User: The target is a Ca2+-binding EF-hand superfamily protein from Streptomycetaceae.

Target sequence: MAIEAQTSVLSTKLLRMHRLLDTDGNGEISETDLTALPNLLAPAFGQPAGGPKAERLRKALAVIWTRHLAHMDTNGNGEIDLEEYERGIRQSIATDRLGLVTDSIEVAAALLGLCDTNGNGLVDRDEYRTIMDTLFGLAPDVSDAAFSHLDRNGDGALEPQEFQAAVADYFTSEDPEAGGNWLFGPL

Starting minibinder: QSSSPFAIFFAMMFMFASAAERLQKAVKENEEDGESEESEEEVDEALEEFFFLLYQLLKALKKIKKNN

Reply: The structures and all effects on binding described here are model predictions, with no experimental measurement behind them.

User: What does E41D+F50M+F51M do to the binder?

Reply: Predicted affinity is lower. In the binder's second helix, F51 fills a pocket formed by target I64, Y85, I89, L100 and S104; methionine keeps only Y85 and I89. M50 trades target V107 for S104, and position 41 has no stable contact either way. Losing aromatic bulk may be the cost, though no replacement is tested alone.

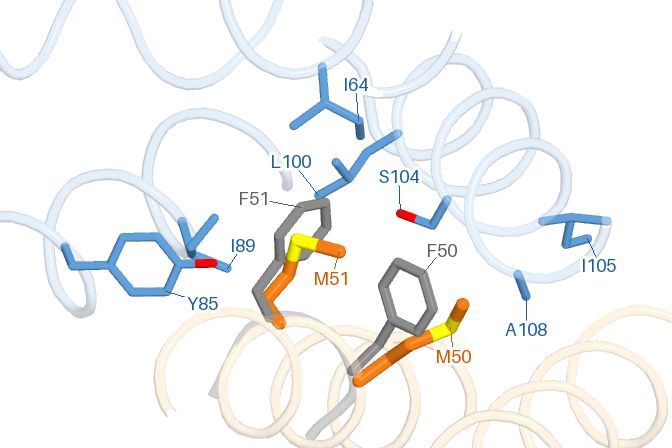
F51M and F50M near target Y85, I89 and A108, with old side chains gray, new ones orange and target residues blue. Dashes in these pictures mark polar contacts in a single prediction; a bond that most other predictions lack is treated as absent in the text.

User: What about S4E, in the first helix?

Reply: It is expected to enhance affinity, and this candidate becomes the parent. Serine only grazes target E127, and glutamate has no lasting partner. The pose shifts, however: binder F6 and F9 gain target F136, and binder I8 gains target L20, while some old contacts go. The benefit may come from this repositioning.

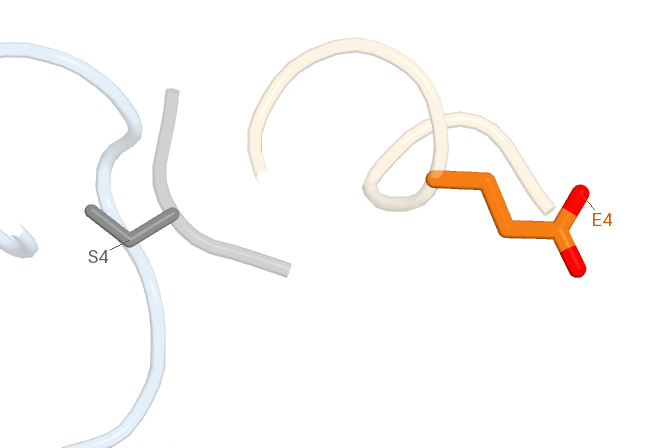
S4E, with the old binder overlaid on the new pose and no target residue near enough to draw.

User: And F10L+E21R+K63P?

Reply: This combination is expected to reduce affinity. Binder F10 rests against target M132 and F136, contacts that leucine loses. P63 gives up hydrogen bonds to target L21 and T23, and proline may also disturb the helix. R21 keeps target L112. Either loss could be responsible.

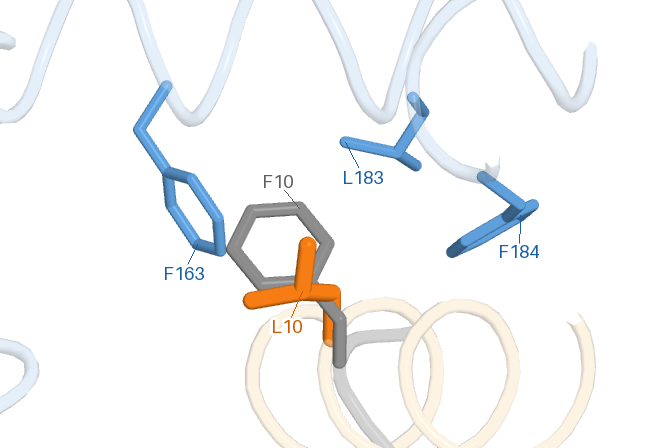
F10L beside target F163, L183 and F184.

User: How does E40Q fare?

Reply: Predicted affinity is essentially unchanged. Both side chains lie against target R97, and the hydrogen bond involves backbone, so the negative charge appears dispensable.

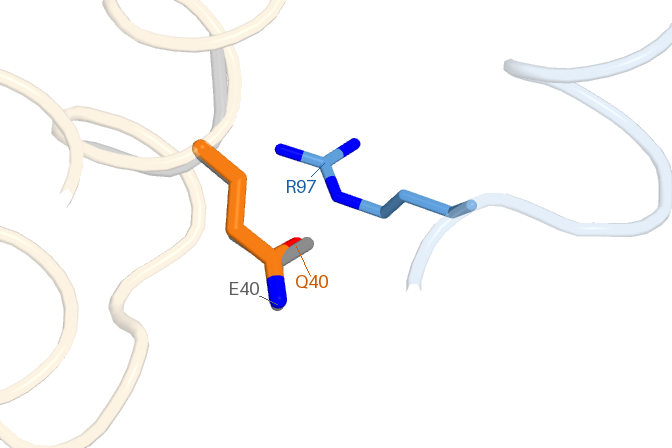
E40Q beside target R97.

User: What happens with L23I?

Reply: Predicted affinity is much lower. Binder L23 sits against target S104 and I105, whereas isoleucine only brushes V101 and S104. The pose shifts, and binder F6 and F9 leave target F136. Isoleucine branches closer to the backbone, so this site probably needs leucine's shape as well as its hydrophobicity.

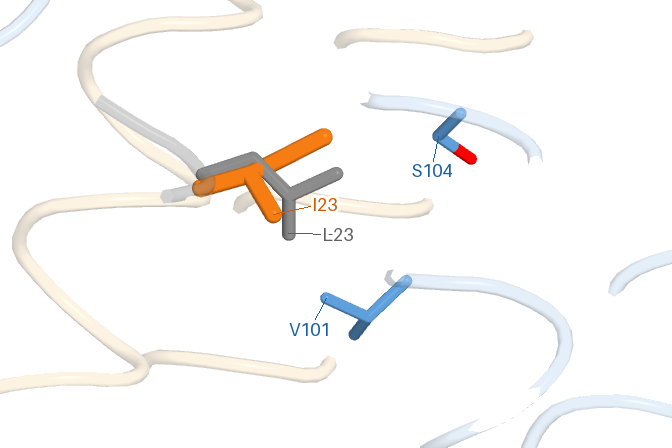
L23I beside target V101 and S104.

User: And K65R?

Reply: The model predicts similar affinity. Arginine, also long and positive, leans on target L40 just as lysine does.

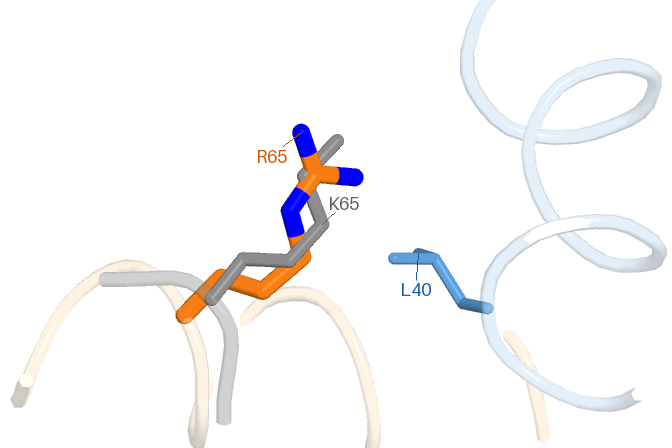
K65R beside target L40.

User: What does F6Y+L23Q+E49L do?

Reply: It is expected to reduce affinity sharply. As the pose shifts, Y6 leaves target F136 and L138 for F45 and a hydrogen bond to the A44 backbone. Q23 trades target S104 and I105 for V101, and L49 moves from target L10 to H18. Added polarity at hydrophobic contacts may hurt, and L23I already suggests that position 23 is sensitive, but the effects cannot be separated.

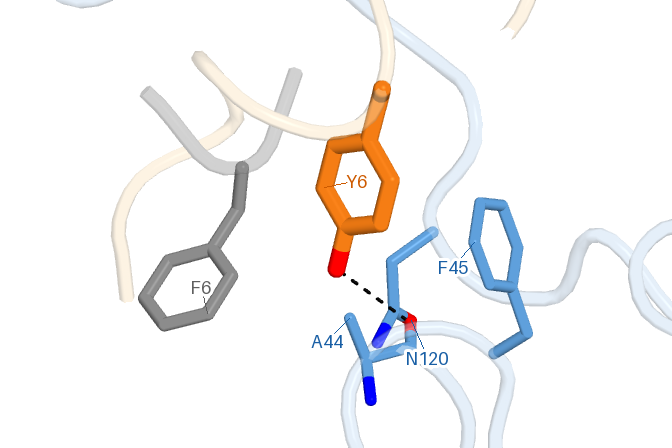
F6Y near target A44, F45 and N120.

User: How about E40I?

Reply: Predicted affinity stays about level. Isoleucine keeps both the packing and the backbone hydrogen bond with target R97, so even a nonpolar side chain seems acceptable here.

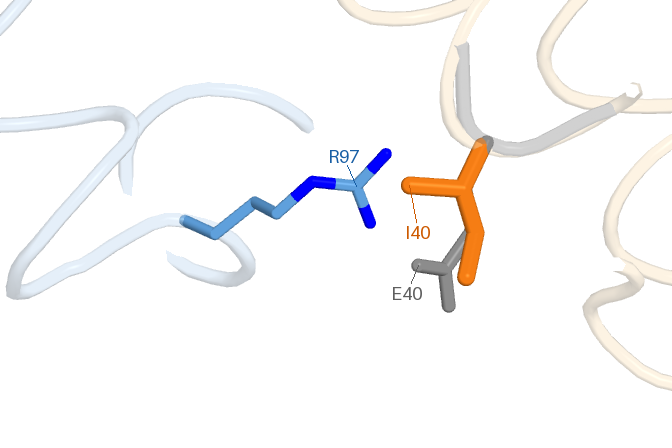
E40I beside target R97.

User: And K65F?

Reply: Here predicted affinity is lower. Phenylalanine loses lysine's contact with target L40, and the pose shifts, taking binder F6 and F9 off target F136. Since arginine is tolerated, a flexible, charged side chain may suit this position near the binder's end better than a ring.

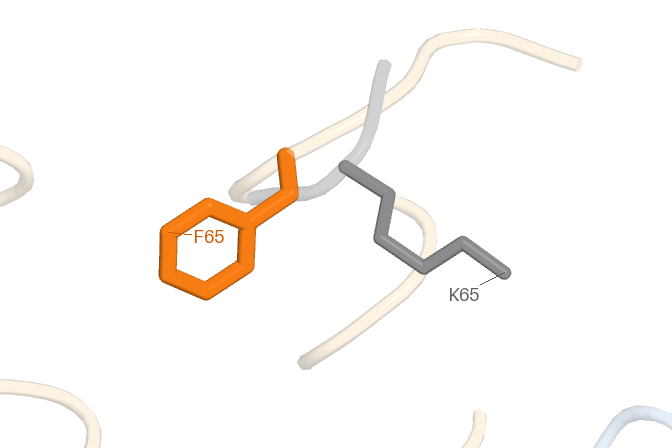
K65F, with no target residue near enough to draw.

User: What comes of K59I?

Reply: Little changes in predicted affinity. Isoleucine stays against G27 in a target loop but loses the salt bridge to target D22, which suggests that bridge contributes little.

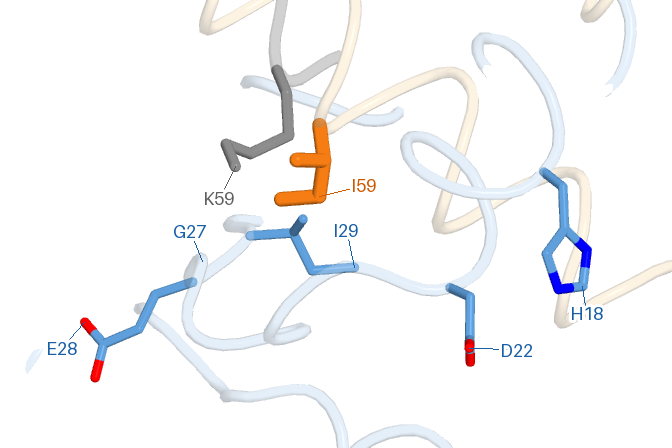
K59I near target D22, G27 and E28.

User: What about F51Y+L54V+K65F?

Reply: Predicted affinity is far lower. Y51 keeps the pocket contacts and adds a hydrogen bond to target S104, but the shorter V54 hardly reaches target L34, which leucine packs against. F65 retains target L40 this time, yet the pose again shifts binder F6 and F9 off target F136. K65F is unfavorable alone, so the tyrosine and valine cannot be judged individually.

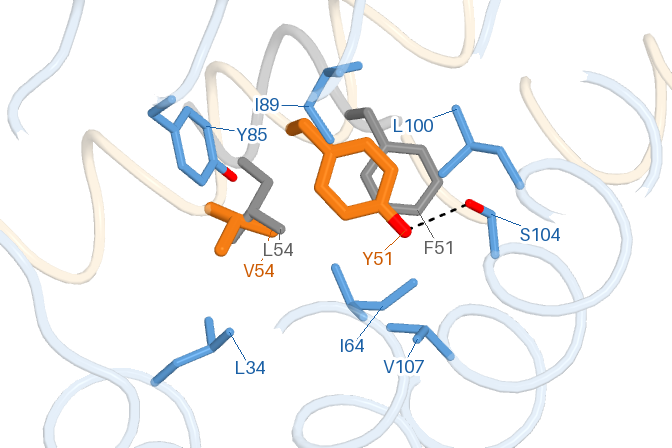
F51Y and L54V near target L34, Y85 and S104.

User: And F9L+A17I+K59R?

Reply: Predicted affinity is higher, making this candidate the parent. Binder A17 scarcely reaches target L111 and L112, while the larger isoleucine packs against F45, L111 and C115. R59 loses the salt bridge to target D22 but adds I29 and a hydrogen bond to the E28 backbone. L9 keeps target F136 and gives up L41 and L135. Filling hydrophobic space at 17 and gripping the loop at 59 are both plausible contributors, though neither is isolated.

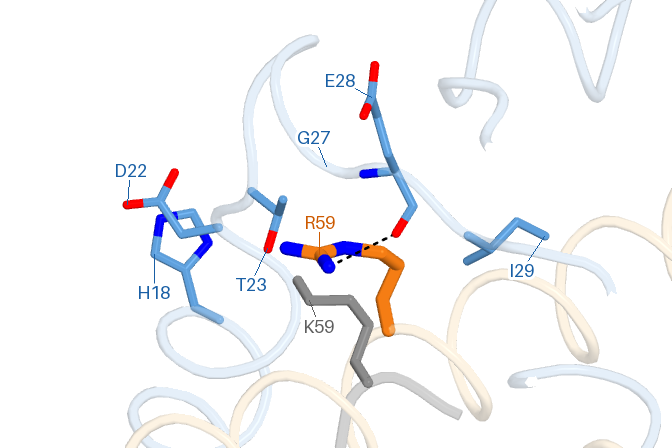
K59R near target D22, G27, E28 and I29.

User: What does I8K+A60V+L61A do?

Reply: It leaves predicted affinity about the same. K8 exchanges packing on target M17 for L20 and hydrogen bonds to the R19 and L20 backbone. V60 just grazes target L20, where alanine has no stable contact, and A61 loosens leucine's hold on target L40. Gains and losses may cancel.

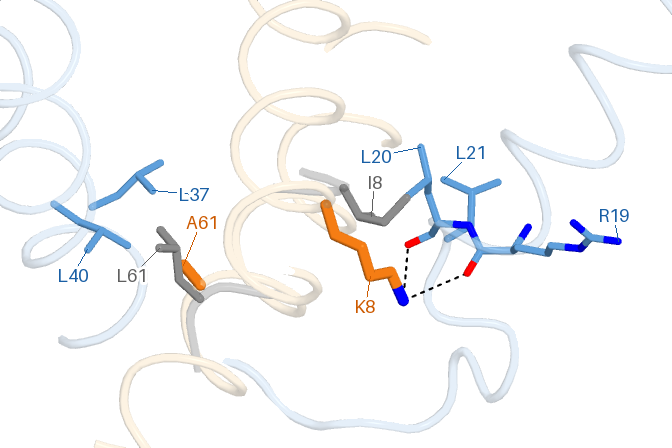
I8K and L61A near target R19, L20, L37 and L40.

User: How does K65R fare on this parent?

Reply: No real change in affinity is predicted. Lysine now lacks a stable contact, and arginine reaches target L40 to no evident benefit.

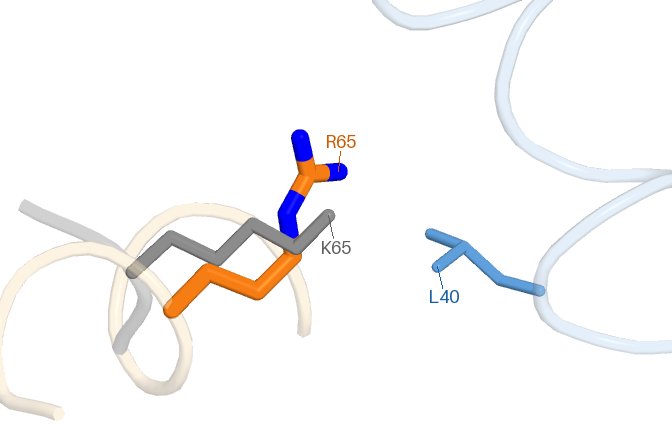
K65R next to target L40.

User: And E40Q on this parent?

Reply: Predicted affinity again holds steady. Glutamine preserves the packing and backbone hydrogen bond with target R97, consistent with a tolerant position.

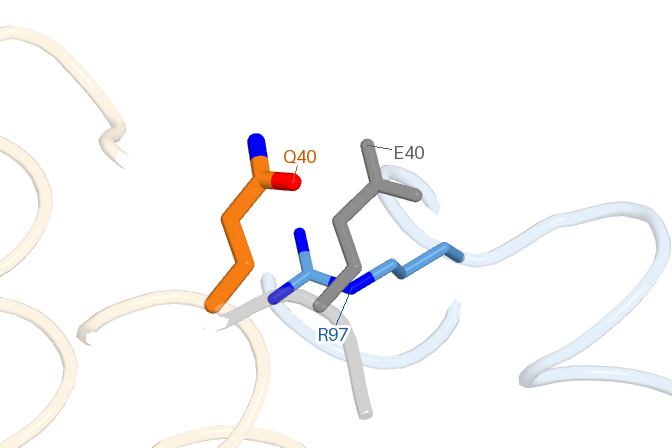
E40Q next to target R97.

User: What about F6L+A11S+A60I?

Reply: The expected affinity is comparable to the parent's. L6 keeps target F136 but loses F184, S11 weakens alanine's contact with target F171, and I60 newly reaches target L21. That added hydrophobic contact may offset the losses.

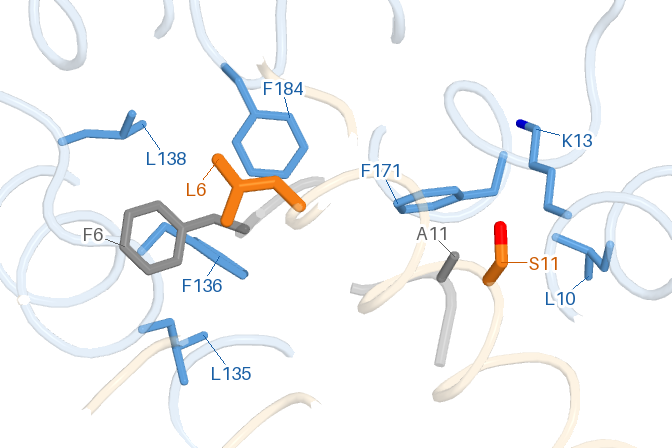
F6L and A11S near target F136, F171 and F184.

User: What happens with E48I?

Reply: Predicted affinity hardly moves. Glutamate's salt bridge with target R90 disappears, but isoleucine packs against R90 and keeps I93, perhaps making up for the lost charge pair.

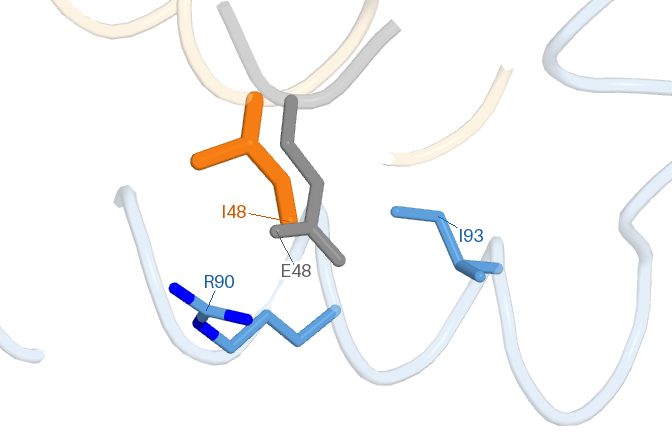
E48I beside target R90 and I93.

User: And I8K+F51L+L58M?

Reply: These replacements are expected to reduce affinity greatly. L51 keeps target I89, L100 and the backbone hydrogen bond to Y85, but loses packing on I64, Y85 and S104. M58 keeps target I29 and L34 but loses L37. K8 moves from target M17 to L20, L21 and F171. Because I8K also appears in a neutral candidate, the thinner packing at 51 and 58 is the likelier cause.

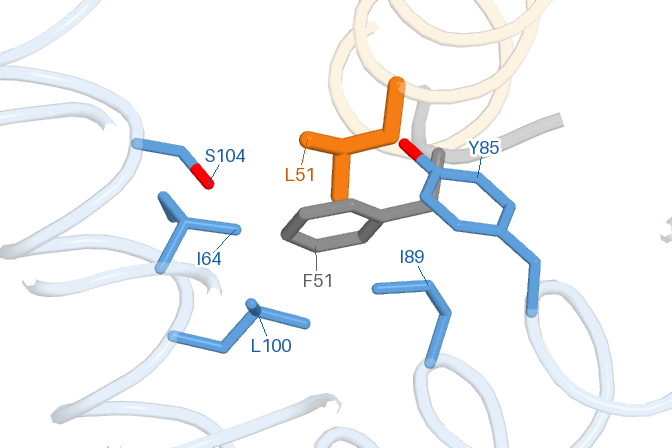
F51L among target I64, Y85, I89, L100 and S104.

User: Which design comes out best, and what does this target want from a binder?

Reply: The best carries S4E+F9L+A17I+K59R, with higher predicted affinity than the start and a confidently modelled interface.

Final sequence: QSSEPFAILFAMMFMFISAAERLQKAVKENEEDGESEESEEEVDEALEEFFFLLYQLLRALKKIKKNN

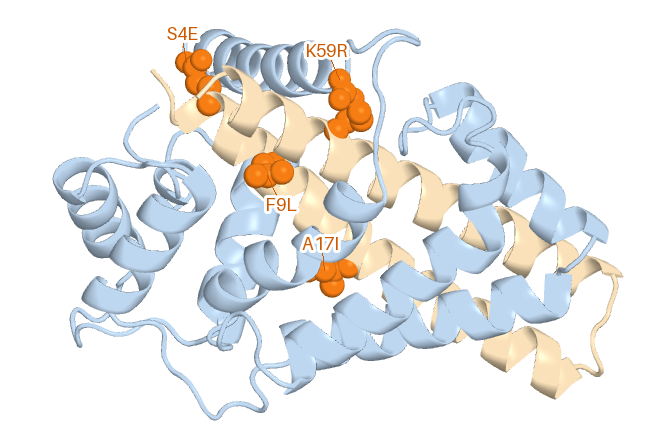
The final complex, with the target pale blue, the binder pale orange and side chains that differ from the start as orange spheres.

The predictions favor two helices with closely fitting hydrophobic side chains. On the binder's first helix, that means leucine at 23 against target S104, isoleucine at 17 against target F45, L111 and C115, and nonpolar residues at 6, 9 and 10 around target F136, with phenylalanine preferred at 10. Glutamate at 4 is favored, apparently through the pose.

On the second helix, they favor phenylalanine at 51 in the pocket around target Y85 and I89, and leucines at 54 and 58 against target L34, although this evidence comes from combined replacements. Binder Y55, R59 and K62 hydrogen-bond to the target's loop backbone at G27 and E28. Positions 40, 48 and 59 tolerate losing their charge, and 65 accepts lysine or arginine.

The predictions argue against isoleucine at 23 and phenylalanine at 65. Less directly, they also disfavor glutamine at 23, smaller side chains at 10, 51 or 54, proline at 63, and changes that pull binder positions 6 and 9 away from target F136.